The target is Peroxin-7 from Malassezia: MMSVGGEVLSLDWNKYRPMTLATGSTDRAVKVWDMRKSAGGMAAAAPVTESTVLVGHQYAVRGLAWSTHQPSILASASYDMSVRIWNVDDAPPSHQVSVLNTPRMVYPMHKEFVVGVAWSLFEPGLLASTSWDTETHVWPAAA

The starting design is a 64-residue minibinder: MPGDERLRRRVLRELLRRFREWLREYSLREALRRLRRLIKEIFGDDPEGARVLDEVLREYRRAR

The site is built mostly from target loops. It offers the aromatic rings of Tyr59, Tyr79, Phe113 and Trp132, with Met81 and the charged Arg62 and Glu112 among their neighbors. The binder meets it with its first two helices. Every structure here is modelled, and every verdict on binding is computed rather than measured. Each variant is compared with the parent sequence, the best design up to that point.

Binder Leu7, in helix 1, packs against target Gln58, Tyr59 and Asp80. Is the Leu7Ser variant a poorer binder than the parent sequence?

Prediction: Yes, a poorer binder. Serine only grazes target Gln58 and Tyr59, and is probably too small and polar to replace leucine's packing.

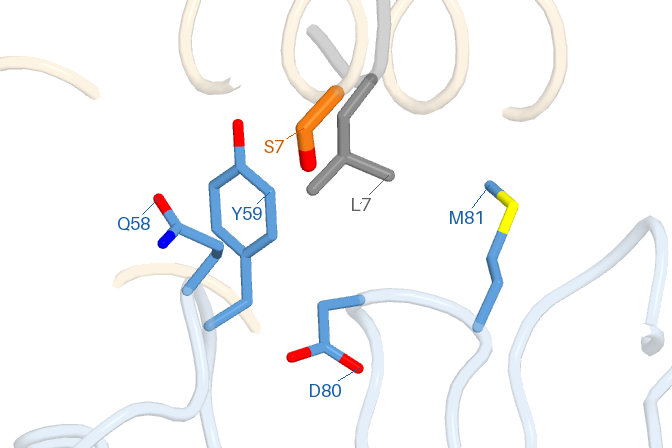
Leu7Ser beside target Gln58, Tyr59, Asp80 and Met81, with the old side chain gray, the new one orange and target residues blue. Here and below, any dashes link polar atoms that lie close in one sampled model; the text goes by what most predictions agree on, which may be fewer bonds.

Leu7His/Arg17Tyr replaces the same leucine along with binder Arg17, which forms a salt bridge to target Glu112. What follows for target engagement?

Prediction: Probably weaker engagement. The complex cannot be modelled with confidence, so there are no new contacts to read, and neither swap can be singled out.

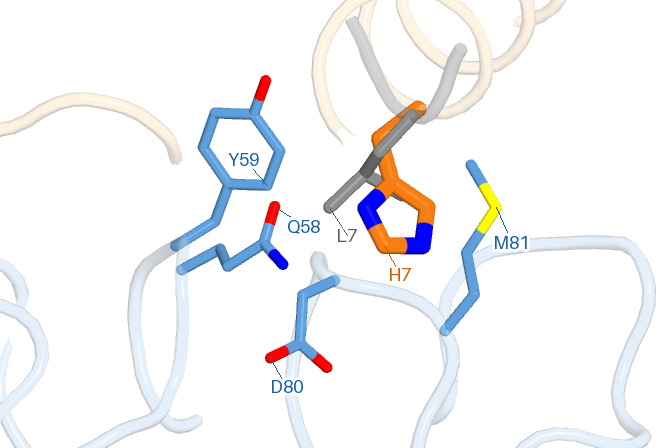
Leu7His near target Gln58, Tyr59, Asp80 and Met81.

In helix 2, binder Glu41 rests on target Leu9 and Tyr79, hydrogen-bonds to that tyrosine and pairs with target Arg62. Does Glu41Arg show enhanced affinity?

Prediction: No, diminished. Arginine keeps only the Leu9 contact and brings a positive charge close to Arg62, likely turning attraction into repulsion.

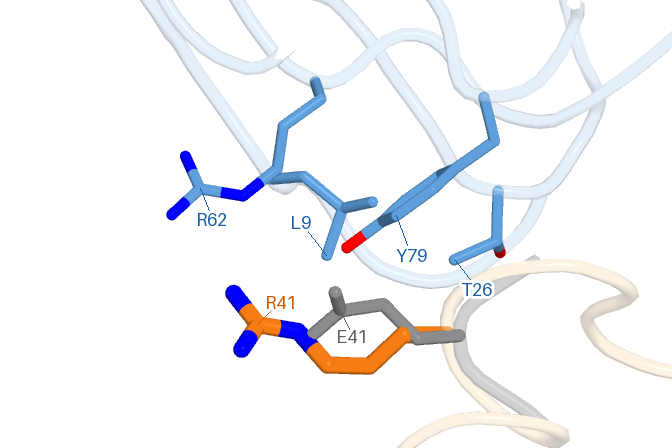
Glu41Arg with target Leu9, Arg62 and Tyr79.

Binder Ile42 lies against target Tyr59, Tyr79 and Phe113, with a backbone hydrogen bond to target Ala60. Binder Arg64 has no lasting contact. Would Ile42Val/Arg64Gln compromise the binder's hold?

Prediction: Unlikely; the hold would probably tighten. Valine keeps the same partners and Gln64 stays off the interface, so the contacts do not explain the gain. Both swaps enter the parent sequence.

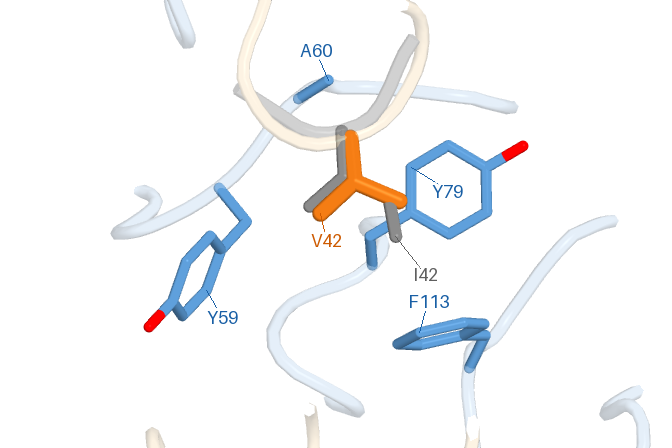
Ile42Val among target Tyr59, Ala60, Tyr79 and Phe113.

Binder Gly44, in the loop after helix 2, just brushes target Thr26. Is Gly44Asn a gain or a loss for binding?

Prediction: Seemingly a loss. Asparagine packs and hydrogen-bonds with Thr26, but the backbone bond from binder Val42 to target Ala60 disappears. Glycine may allow a turn that holds this bond in place.

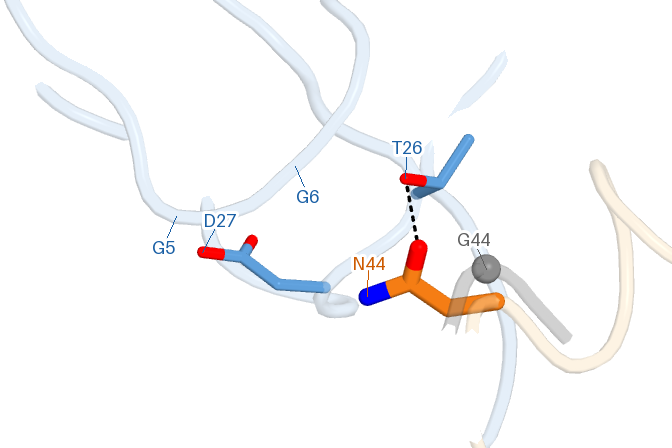
Gly44Asn beside target Thr26 and Asp27.

Binder Val11 touches the rings of target Tyr59 and Phe113. Is Val11Ala a poorer binder?

Prediction: No, an equivalent one. Alanine still reaches both rings, suggesting that a small nonpolar group suffices. The parent sequence keeps valine.

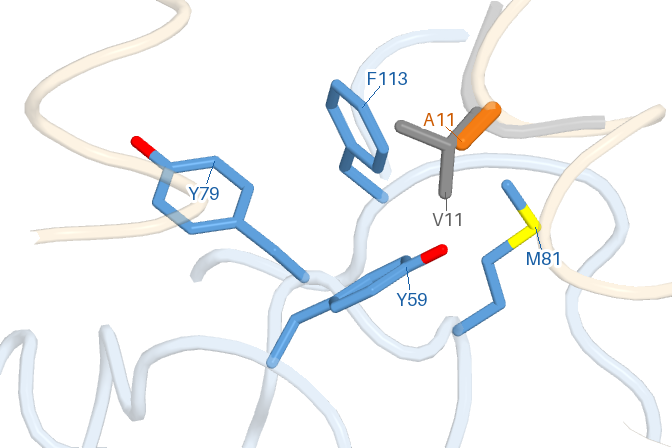
Val11Ala near target Tyr59 and Phe113.

Binder Arg17 pairs with target Glu112, while binder Leu38 leans on target Tyr79 and Trp132. What does Arg17Lys/Leu38Ile do to engagement?

Prediction: Probably nothing. Lysine keeps the salt bridge and isoleucine both aromatic contacts, as fits swaps that preserve charge and nonpolar bulk. Neither is carried forward.

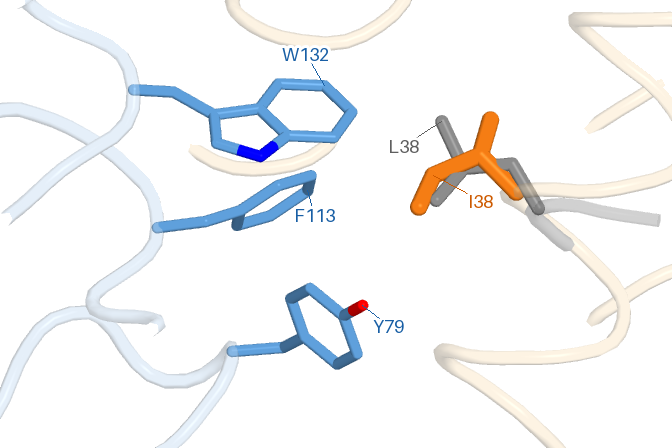
Leu38Ile with target Tyr79, Phe113 and Trp132.

Binder Glu14, in helix 1, packs against target Glu112, Phe113 and Trp132, with the two acids close together. Does Glu14Ala show enhanced affinity?

Prediction: Yes, greatly enhanced. Alanine touches only Phe113, so removing the repulsion between negative charges apparently far outweighs the lost packing. Ala14 joins the parent sequence.

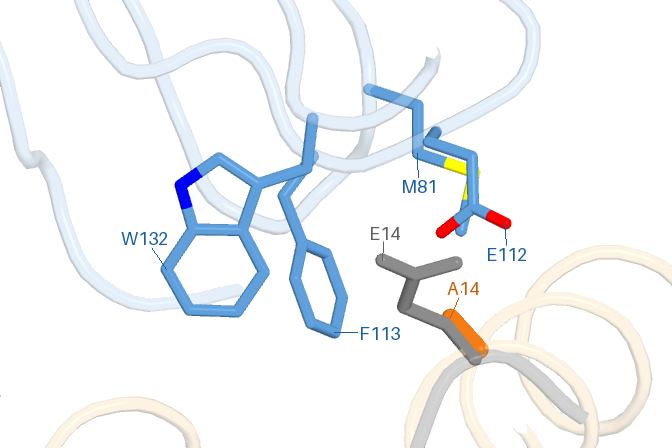
Glu14Ala facing target Glu112, Phe113 and Trp132.

Binder Leu12 has no regular target partner, and Ala14 sits on target Phe113. Would Leu12Ala/Ala14Gln compromise the hold?

Prediction: Yes, it likely would. Glutamine packs on target Glu112 and Phe113 and hydrogen-bonds to the latter's backbone. Binder Arg10 and Glu48 gain hydrogen bonds too, while binder Leu38 leaves target Tyr79. A polar group may suit position 14 poorly, or Leu12 may support the binder's fold; this pair cannot tell us which.

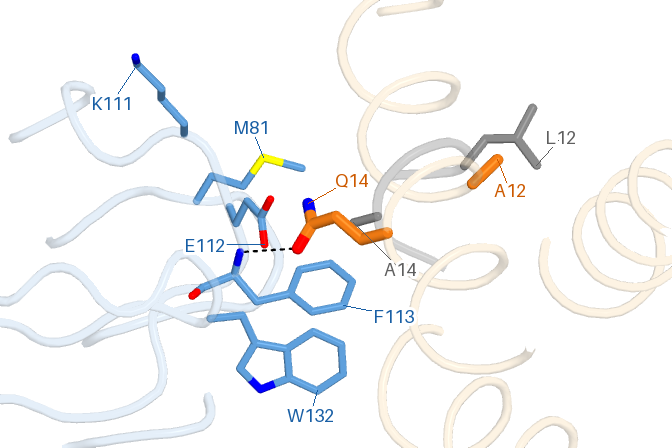
Ala14Gln, made with Leu12Ala, near target Glu112, Phe113 and Trp132.

Binder Arg17 bridges to target Glu112, and Val42 nestles among target Tyr59, Tyr79 and Phe113. Is Arg17Lys/Val42Ile a gain or a loss?

Prediction: Seemingly neither. Both positions keep their contacts, and the parent sequence stands. Since isoleucine returns here at no evident cost, valine alone cannot safely be credited with the earlier gain.

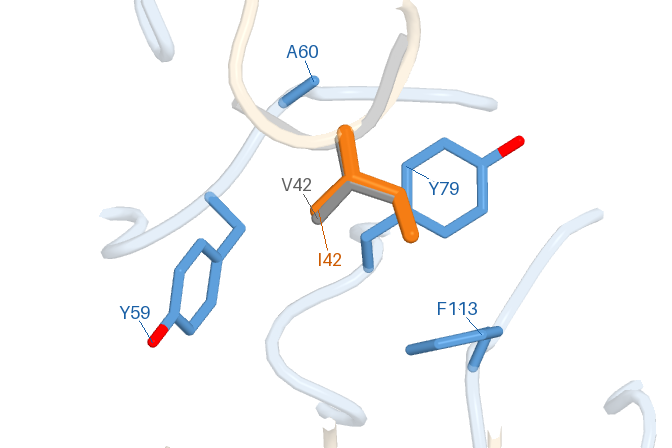
Val42Ile among target Tyr59, Ala60, Tyr79 and Phe113.

Next to Val42 and its three aromatic partners, binder Phe43 packs on target Tyr59. Is Val42Met/Phe43Tyr a poorer binder?

Prediction: Yes, much poorer. Methionine keeps valine's partners and tyrosine adds a hydrogen bond to Tyr59, but binder Glu41 stops packing on target Tyr79. The added bulk may shift the end of helix 2, though either swap could be responsible.

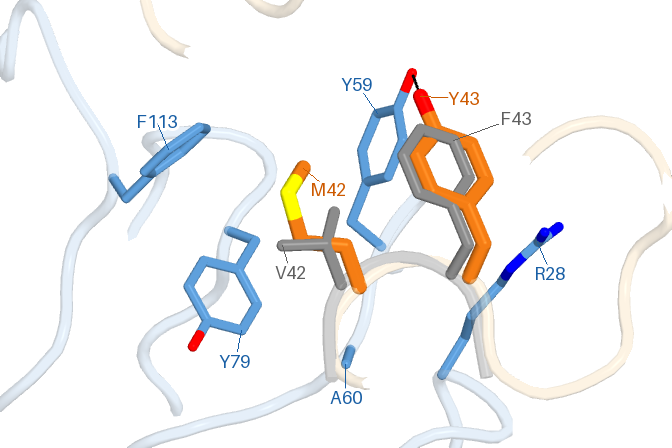
Val42Met/Phe43Tyr with target Tyr59, Ala60, Tyr79 and Phe113.

Binder Arg18 lies against target Trp132. How does Arg18Lys affect engagement?

Prediction: Probably no change. Lysine rests on the same ring, and either long, positive side chain seems to serve. Arginine stays.

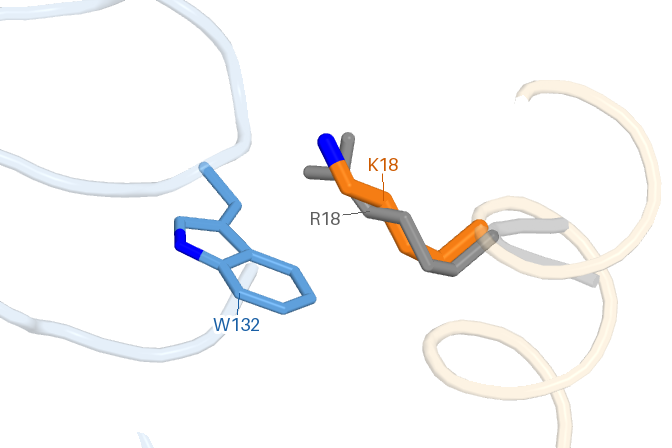
Arg18Lys against target Trp132.

Binder Gly44 still makes only glancing contact with target Thr26. Does Gly44Arg show enhanced affinity?

Prediction: No, sharply diminished. Arginine packs on Thr26, but binder Val42 again loses its backbone bond to target Ala60. Two different side chains now share this effect, which supports the idea that the turn needs glycine's flexibility.

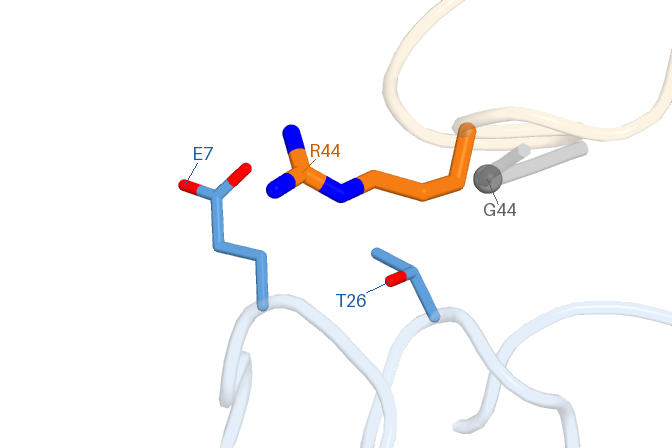
Gly44Arg near target Glu7 and Thr26.

Binder Asp4 skims target Gln58. In the current parent sequence, Glu41 packs on target Leu9 and Tyr79 and hydrogen-bonds to the latter. Would Asp4His/Glu41Phe compromise the hold?

Prediction: Yes, probably. Histidine gains a hydrogen bond to Gln58, while phenylalanine keeps the packing but loses the bond to Tyr79. Losing the acid is a plausible cause, in line with Glu41Arg, but the two swaps are not separated.

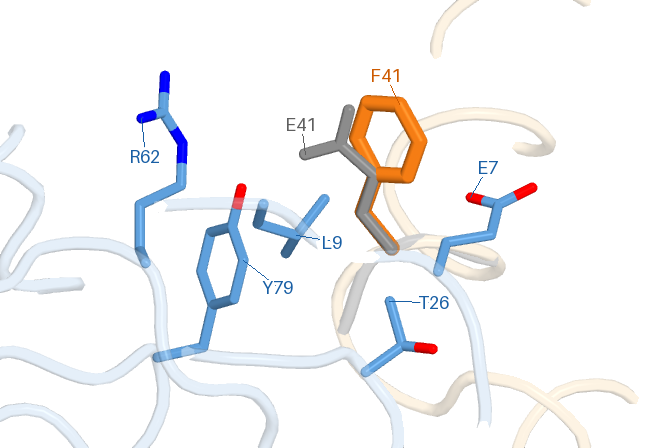
Glu41Phe with target Leu9, Arg62 and Tyr79.

Binder Leu7 continues to sit against target Gln58, Tyr59 and Asp80. Is Leu7Tyr a gain or a loss?

Prediction: Seemingly a large loss. Tyrosine contacts Gln58 and Asp80 but no longer Tyr59. Its rigid ring may not fit the space that leucine fills.

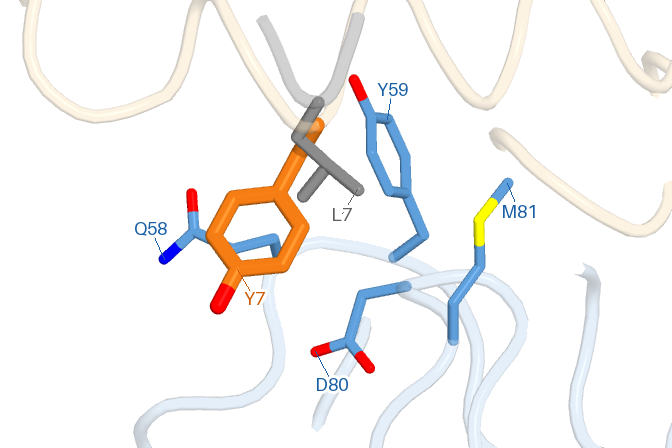
Leu7Tyr beside target Gln58, Tyr59, Asp80 and Met81.

Binder Ala14 touches target Phe113, and binder Phe43 touches target Tyr59. Is Ala14Val/Phe43Met a poorer binder?

Prediction: No, a better one. Valine reaches target Glu112, Phe113 and Trp132, and methionine stays on Tyr59, although binder Leu38 loses target Tyr79. Valine may restore the packing that glutamate had without its charge, but methionine could contribute too. Both enter the parent sequence.

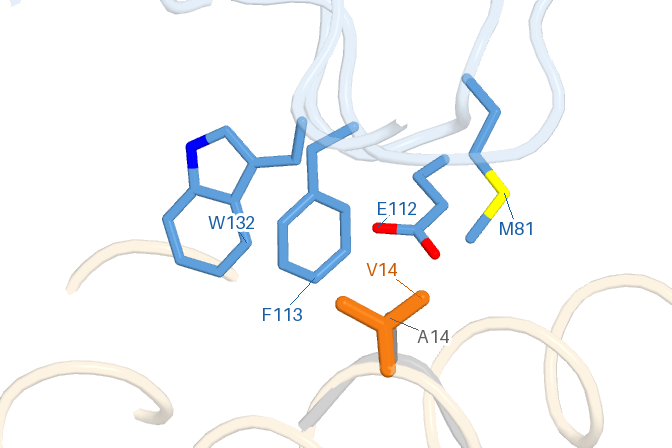
Ala14Val facing target Glu112, Phe113 and Trp132.

Binder Leu7 now contacts target Met81 as well as Gln58, Tyr59 and Asp80. What does Leu7Phe mean for engagement?

Prediction: Probably far weaker engagement. Phenylalanine keeps all four partners, so the contacts alone give no explanation. Taken with the serine and tyrosine variants, this suggests that the spot favors leucine's size and branched shape.

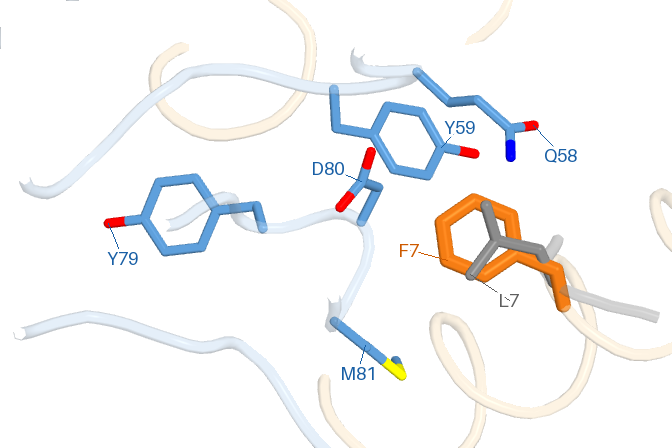
Leu7Phe with target Gln58, Tyr59, Asp80 and Met81.

Binder Arg8 only grazes target Tyr59, and Leu53, in helix 3, has no steady partner on the target. Does Arg8Gln/Leu53Phe show enhanced affinity?

Prediction: No, comparable. Glutamine likewise grazes Tyr59 and phenylalanine stays off the interface, so both positions seem peripheral. Neither swap is kept.

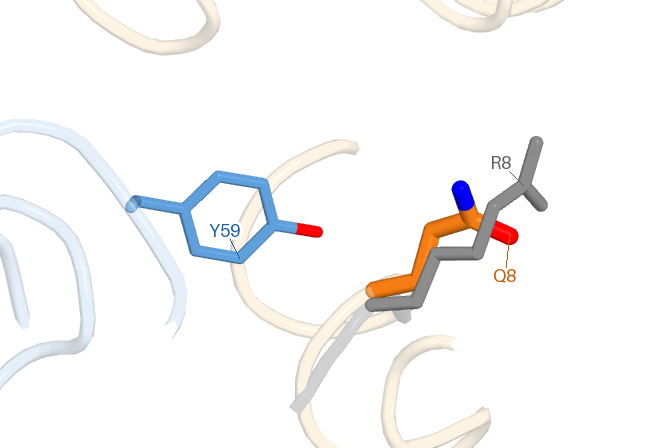
Arg8Gln near target Tyr59.

The best design overall carries Glu14Val/Ile42Val/Phe43Met/Arg64Gln. Its interface is modelled with confidence, and it is predicted to bind far better than the starting design.

Its sequence is: MPGDERLRRRVLRVLLRRFREWLREYSLREALRRLRRLIKEVMGDDPEGARVLDEVLREYRRAQ

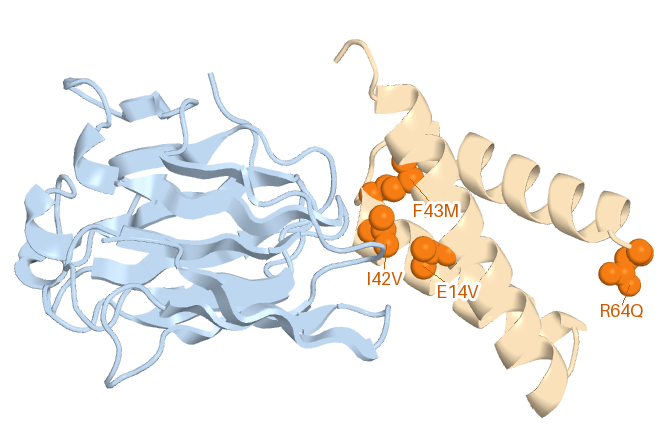
The whole final complex, with the target pale blue, the binder pale orange and side chains that differ from the start as orange spheres.

What, then, does this target want from a binder? The predictions favor compact nonpolar side chains against its aromatic rings: leucine at binder position 7, valine or alanine at 11 and 14, and valine or isoleucine at 42. Leucine or isoleucine at 38 covers target Trp132, and Met43, adopted together with Val14, covers target Tyr59.

Around this core they favor complementary charges: glutamate at 41 for target Arg62 and Tyr79, and arginine or lysine at 17 for target Glu112. Either basic residue also serves at 18, against target Trp132. In the final model, binder Arg10 bonds to the backbone of target His110 and Lys111, Leu15 packs on target Phe113, and Asp46 pairs with target Arg28, though none of these three is varied. Glycine at 44 appears to preserve the backbone bond from position 42 to target Ala60.

The predictions disfavor an acid at 14, a positive charge at 41, serine or an aromatic ring at 7, asparagine or arginine at 44, and the bulkier Met42/Tyr43 pair. Several variants gain a hydrogen bond and are still expected to bind more weakly, so a new contact is best judged together with whatever it displaces.